# Editing an antibody Fv against the XerC core-binding domain

The target was the core-binding (CB) domain of the tyrosine recombinase XerC from Azotobacter vinelandii.

Target sequence: MQADLDAFLDHLRNERQVSQHTLDGYRRDLAKVHAHCEREGLDAWSALDAGRLRRLIARLHLQGHSSRSLARLLSALRGFYRYLL

Starting Fv, numbered sequentially along each chain: VH: QVQLVESGGGVVRPGRSLRLSCAASGFTLSDHDMNWVRQAPGKGLEWVAYIIGFERDAYYRDSVKGRFTISRDDSKNTLYLQMNSLRTEDTAVYYCAREVPFEISDSYEAEVIDVWGLGTTVTVSS VL: DIVMTQSPLSLSVTPGEPASISCRSSQSLLRANGNNYIDWYLQKPGHSPQLLIYLASYRFSGVPDRFSGSGSGTEYTLKISRVEAEDVGVYYCMQTEETTLTFGQGTKLEIK

In silico complex, binder last:
Amino acid sequence: MQADLDAFLDHLRNERQVSQHTLDGYRRDLAKVHAHCEREGLDAWSALDAGRLRRLIARLHLQGHSSRSLARLLSALRGFYRYLL
Amino acid sequence: QVQLVESGGGVVRPGRSLRLSCAASGFTLSDHDMNWVRQAPGKGLEWVAYIIGFERDAYYRDSVKGRFTISRDDSKNTLYLQMNSLRTEDTAVYYCAREVPFEISDSYEAEVIDVWGLGTTVTVSS
Amino acid sequence: DIVMTQSPLSLSVTPGEPASISCRSSQSLLRANGNNYIDWYLQKPGHSPQLLIYLASYRFSGVPDRFSGSGSGTEYTLKISRVEAEDVGVYYCMQTEETTLTFGQGTKLEIK
Repeated sequence: MQADLDAFLDHLRNERQVSQHTLDGYRRDLAKVHAHCEREGLDAWSALDAGRLRRLIARLHLQGHSSRSLARLLSALRGFYRYLL
Repeated sequence: QVQLVESGGGVVRPGRSLRLSCAASGFTLSDHDMNWVRQAPGKGLEWVAYIIGFERDAYYRDSVKGRFTISRDDSKNTLYLQMNSLRTEDTAVYYCAREVPFEISDSYEAEVIDVWGLGTTVTVSS
Repeated sequence: DIVMTQSPLSLSVTPGEPASISCRSSQSLLRANGNNYIDWYLQKPGHSPQLLIYLASYRFSGVPDRFSGSGSGTEYTLKISRVEAEDVGVYYCMQTEETTLTFGQGTKLEIK
């Protein structure tokens, strides 16, 4: 799972030429998703289904993450899964 | 210096269209969520729309959904608001505004609107 | 949407005197992290809004320490300890709890 994240971040840097500020944002947001997957015992990104994602979002909201911060995380995650195609 | 300058306002009849522009300088638009906020004459502030940084996911207040489109041209570092099917209640000064995450203690959960543009006036009248 | 209700809507203050502006939200802006998701803005005459206070009580960079914010849950207050002529304008509270941002109606501050 970490290898896919590293490949995606390299793709953003090298192919789409995003700024370092944007890369740092993606890294931070996707690291939260990856940590959740590890805690739930998932070993592949395909195992993160809609139900699991809803539970992650609910957990982060209860921890005090803003609604705008969570919208940003979901946007980054959609970009990541688009890359994984 | 960080600056936002809106343009493209004017006087139009109901049912017509306008495109507002917001030229950004001193920072990269795609690094930030960007907002449009409007203010009707003699009234308070009203959020209209925002666009998420690089991925460009966009969100709208219900009263403009389907009529307005927020977008961005990264080569020009310019934010846009396409306003179609304009109504008299859309008459306002329109501001673009930058959102930044703000670090607090053990959390990155704050976002603030730290920079506002100068505003551009849209008047919709018969 | 979260409704933000300000009072008073207009305030006339003698220079050097304190001012207090209240804002009430239709639902709690307090999160489990202990922060209240409300910001305060000043719009000076002829200008765009400027940020004063974020997360109910933190002063934004460059804001004088005579401005302070307080409150929790659904009740919030902006205080100016000694009003100056440059403080004239319209004050807005804004909730940041939801992605759909909403403002209070505004409080016009004038000098007597």

Nothing was measured experimentally; the structures and binding effects are all computational predictions.

## VL E98Y and T99S

The variant with VL E98Y and T99S probably ranked lower than the starting design, which remained the current lead. VL position 98 only grazed the target with either residue. VL T99 had rested against target S67 and R68 and hydrogen-bonded to R68 through its backbone. Serine kept little of this, suggesting that threonine's methyl group was useful, although the edits were not separated.

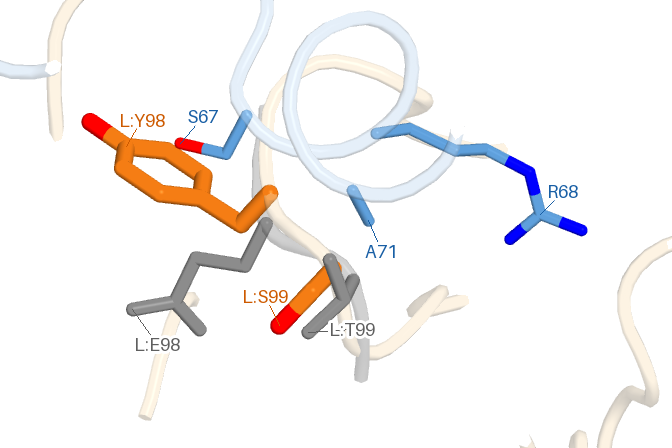
VL T99S and E98Y near target S67, R68 and A71, with old side chains gray, new ones orange and target residues blue. Dashes in these pictures mark polar contacts in a single prediction; the description keeps to bonds found in a majority of the models.

## VH F54L

VH F54L left predicted affinity about the same and was not kept. Leucine retained the phenylalanine's contacts with target R16, V18 and Y26, losing the one with T22. This patch apparently did not require an aromatic ring.

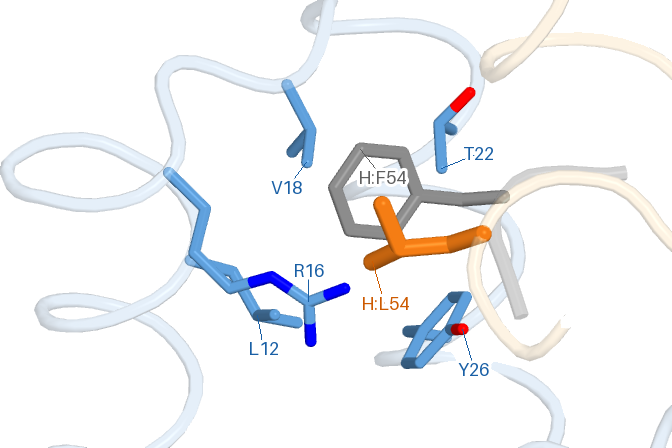
VH F54L among target L12, R16, V18, T22 and Y26.

## VH Y108Q, E109Q and E111L

With VH Y108Q, E109Q and E111L, the ranking hardly moved, and the current lead stayed. VH L111 exchanged a hydrogen bond to target S66 and a salt bridge to R72 for packing against R68 and S69. VH Q109 reached target R28 and hydrogen-bonded to R72, while VH Q108 made little contact. Gains and losses may have cancelled.

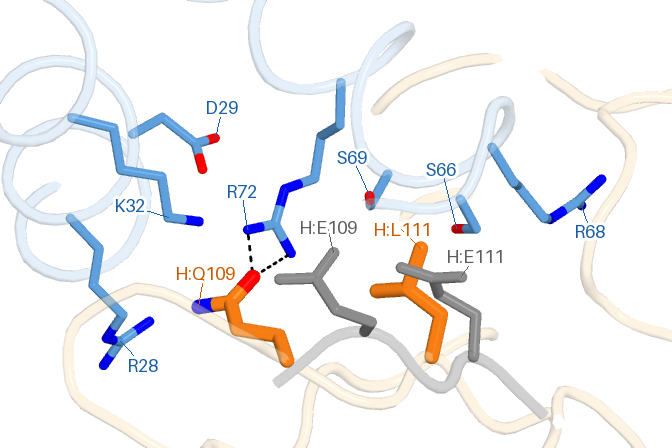
VH E109Q and E111L with target R28, S66, R68, S69 and R72.

## VH D33Q

VH D33Q outperformed the starting design in silico and became the current lead. The aspartate had formed a salt bridge with target R72, whereas glutamine lay against that arginine. VH E99 also lost its bridge to R72, while VH Y59 gained contact with target A71. Several acidic side chains had surrounded R72, and burying charge is costly, so a longer, neutral neighbor may have suited it better.

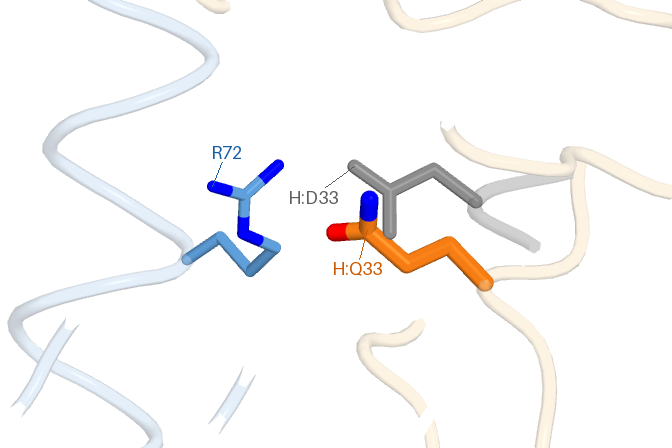
VH D33Q beside target R72.

## VH E55M

Predicted affinity fell with VH E55M, and the edit was dropped. The glutamate had hydrogen-bonded to target Y26 and formed a salt bridge with R82. Methionine touched target R78, G79 and R82 but replaced neither polar interaction, which probably explains the decline.

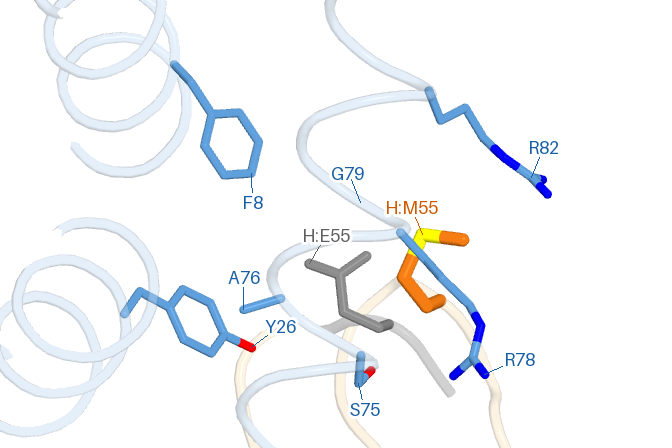
VH E55M with target Y26, S75, R78, G79 and R82.

## VH S105D and S107F with VL E97L

The predicted effect of VH S105D, VH S107F and VL E97L was neutral, so the set was not adopted. VH D105 made a backbone hydrogen bond to target R28, and VH F107 settled against target K32, L60 and H65. VL L97 kept backbone bonding to target S67 but lacked the glutamate's side-chain hydrogen bonds to H61 and S67. A gain in one loop may have masked a loss in the other.

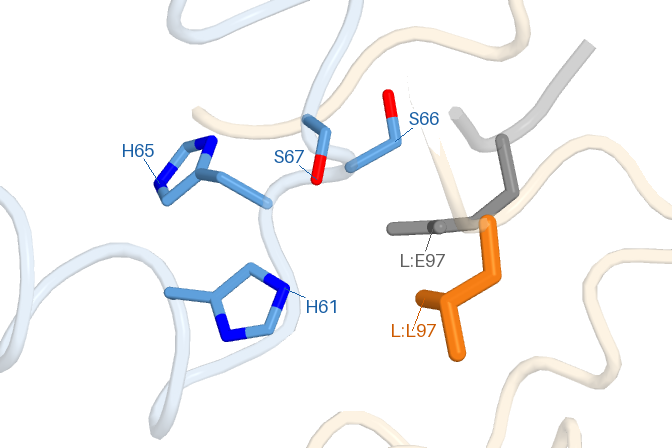
VL E97L beside target H61, H65, S66 and S67.

## VH E99W and S105W with VL A32N

Combining VH E99W, VH S105W and VL A32N gave a variant that ranked far lower and was discarded. In the current lead, VH E99 formed a salt bridge with target R68, and VL A32 touched target Q63. The variant could not be placed reliably on the target, so its contacts offered no explanation. Replacing a charge partner with bulky tryptophan is one possible cause.

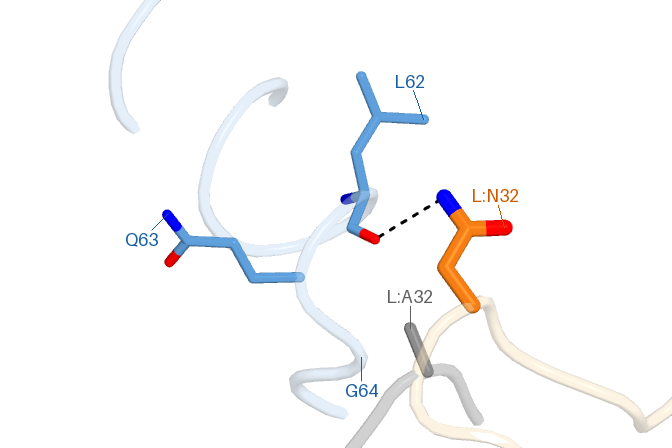
VL A32N with target L62, Q63 and G64.

## VH F54G and E109D

VH F54G and E109D left the modelled interaction about as strong as before and were not retained. Glycine gave up the ring's packing against target R16 but hydrogen-bonded to it through the backbone. The shorter VH D109 traded salt bridges with target R28 and R72 for hydrogen bonds to H65 and S69. It also escaped the like charge of target D29, perhaps offsetting those losses.

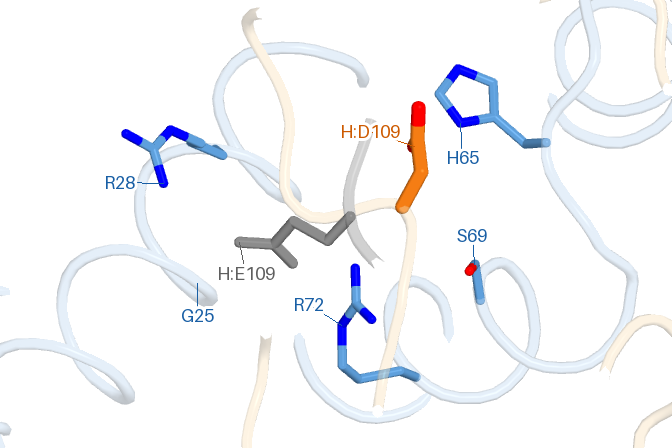
VH E109D among target R28, H65, S69 and R72.

## VH P101R and E103Y

Predicted affinity rose with VH P101R and E103Y, and both entered the current lead. Neither original residue, in the CDR-H3 loop, had engaged the target consistently. VH R101 now formed a salt bridge with target D29 and lay against R72, despite the nearby positive charges of K32 and R72. VH Y103 both packed against and hydrogen-bonded to target R28. Recruiting idle loop positions probably helped, though this variant could not divide the credit.

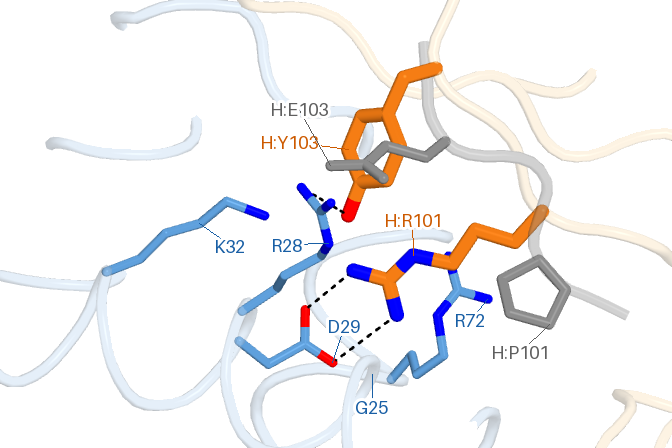
VH P101R and E103Y with target R28, D29, K32 and R72.

## VH F54I with VL R31K and E97L

The variant carrying VH F54I, VL R31K and VL E97L ranked slightly higher and became the current lead. Each edited residue actually lost contacts: VH I54 with target R16 and T22, and both VL K31 and VL L97 with target H61. The local changes therefore did not explain the gain. New hydrogen bonds elsewhere, including VH N35 to target R68 and VH Y108 to the backbone of target Q63, may have compensated.

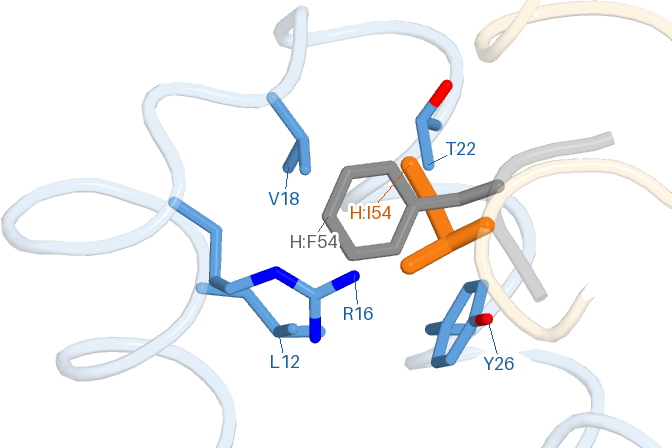
VH F54I among target L12, R16, V18, T22 and Y26.

## VH S107F

On its own, VH S107F had a slightly positive predicted effect and was carried forward. Serine had scarcely reached the target, whereas phenylalanine lay against target K32, Q63 and H65. Polar residues also offer surfaces for packing, such as lysine's hydrocarbon stem and histidine's ring, and covering these plausibly supplied the gain.

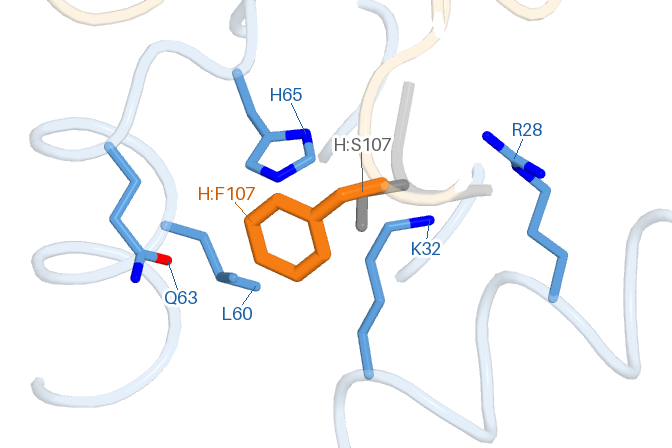
VH S107F beside target K32, L60, Q63 and H65.

## VH N35Y and R101Y with VL N33L

The modelled interaction became much weaker with VH N35Y, VH R101Y and VL N33L, and none was kept. VH Y35 still hydrogen-bonded to target R68, and VH Y101 touched target H21, G25 and R72. VL L33, however, lost the asparagine's packing and its hydrogen bond to the backbone of target G64, and VH Y50 lost contact with target R68. The missing bond or crowding by the tyrosines could have been responsible.

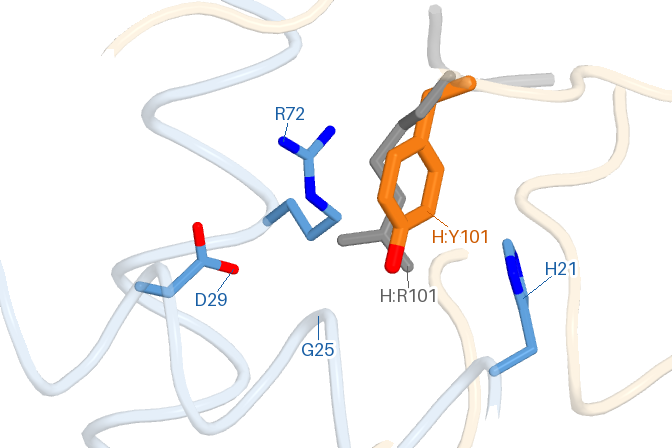
VH R101Y with target H21, G25, D29 and R72.

## VH R101D

VH R101D ranked about level with the current lead, which kept its arginine. Aspartate hydrogen-bonded to target H21 instead of lying against R72. Reversing the charge removed both that packing and the repulsion from R72, possibly an even trade.

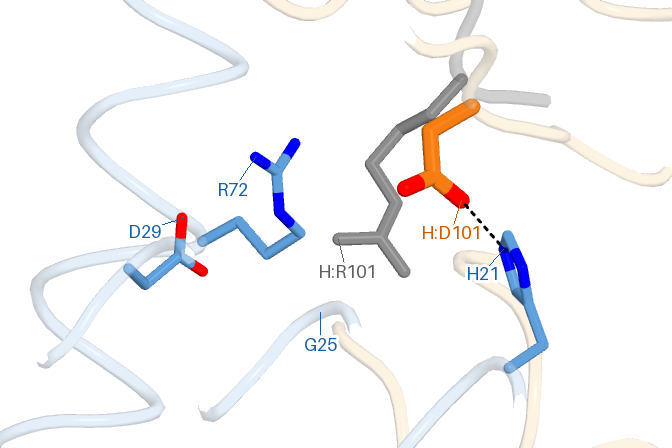
VH R101D near target H21, G25, D29 and R72.

## VH R101Q

Predicted affinity was essentially unchanged by VH R101Q, so this edit was also set aside. Glutamine preserved the contact with target R72 without a like charge. Positive, negative and neutral residues had now performed similarly, suggesting that charge at VH position 101 mattered little.

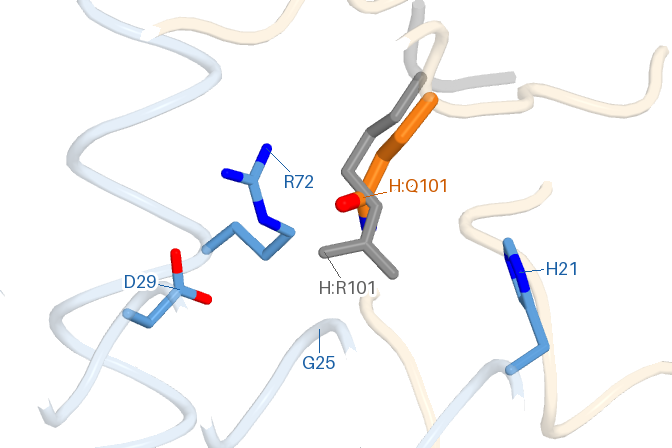
VH R101Q beside target H21, G25, D29 and R72.

## VH I54L with VL K31Q and T99I

Together, VH I54L, VL K31Q and VL T99I outperformed the current lead in silico and replaced it. VH L54 regained target R16 while holding V18 and Y26. VL Q31 stayed against target G64 but lost a hydrogen bond to the H61 backbone. VL I99 added packing against target R68 and kept its backbone hydrogen bond. This fits the earlier hint from serine that a branched side chain suits VL position 99, although neither variant isolated it.

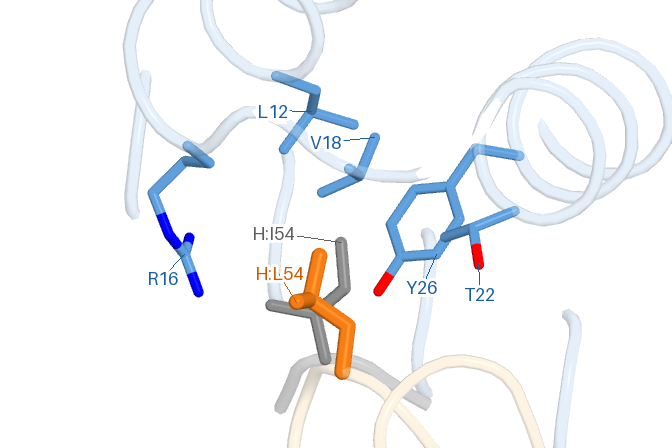
VH I54L among target L12, R16, V18, T22 and Y26.

## VH G53N, D106P and E109D

VH G53N, D106P and E109D made no appreciable difference to the ranking and were not adopted. VH N53 gained hydrogen bonds to target R16 and Y26. VH P106, which has no backbone NH, lost the backbone hydrogen bond to target R28. VH D109 kept a salt bridge with target R28 but not K32. These changes seem to have balanced.

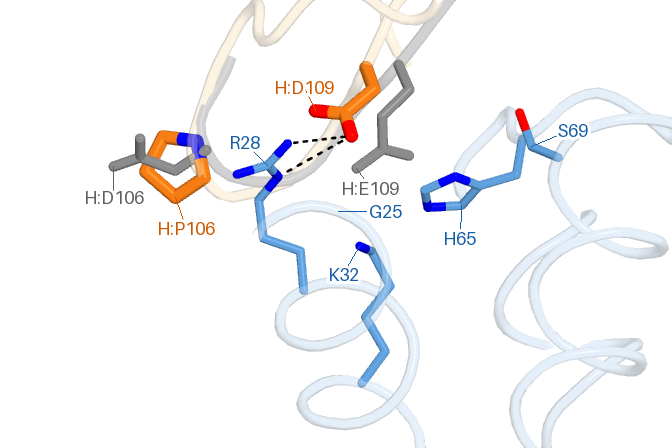
VH E109D and D106P with target R28, K32, H65 and S69.

## The final design

The best design carried VH D33Q, F54L, P101R, E103Y and S107F, with VL R31Q, E97L and T99I. It ranked far higher than the starting design.

Final sequence: VH: QVQLVESGGGVVRPGRSLRLSCAASGFTLSDHQMNWVRQAPGKGLEWVAYIIGLERDAYYRDSVKGRFTISRDDSKNTLYLQMNSLRTEDTAVYYCAREVRFYISDFYEAEVIDVWGLGTTVTVSS VL: DIVMTQSPLSLSVTPGEPASISCRSSQSLLQANGNNYIDWYLQKPGHSPQLLIYLASYRFSGVPDRFSGSGSGTEYTLKISRVEAEDVGVYYCMQTLEITLTFGQGTKLEIK

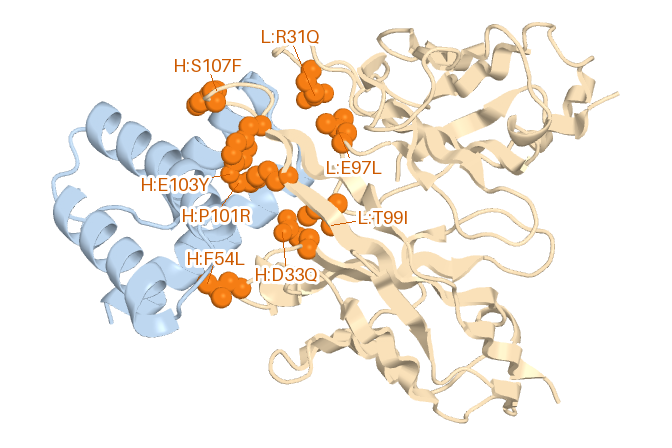
The whole final complex, with the target pale blue, the binder pale orange and side chains that differ from the start as orange spheres.

## What this target wants from a binder

The predictions favored acidic partners for the target's arginines: VH E55 for R82, VH D57 for R78, VH E99 for R68, VH E109 for R28 and VH E111 for R72. Of these, only VH E55 was edited alone, and methionine lowered predicted affinity. More charge was not always better, since glutamine was preferred to aspartate at VH 33, and VH 101 tolerated either charge or none.

Around those pairs, the predictions favored added packing. Phenylalanine at VH 107 helped slightly against target K32, Q63 and H65. Tyrosine at VH 103 against target R28 and isoleucine at VL 99 against target S67 and R68 were supported only in combinations. So was leucine at VH 54, a fairly tolerant position facing target V18 and Y26.

The predictions argued against removing the polar contacts of VH E55 and, less firmly, against shrinking VL 99. The largest declines came from combinations that placed a bulky aromatic residue at VH 35 or VH 99, both partners of target R68, and one also removed the hydrogen bond from VL N33 to target G64. No single edit could be blamed, but the cautious reading is to keep those positions polar and modest in size.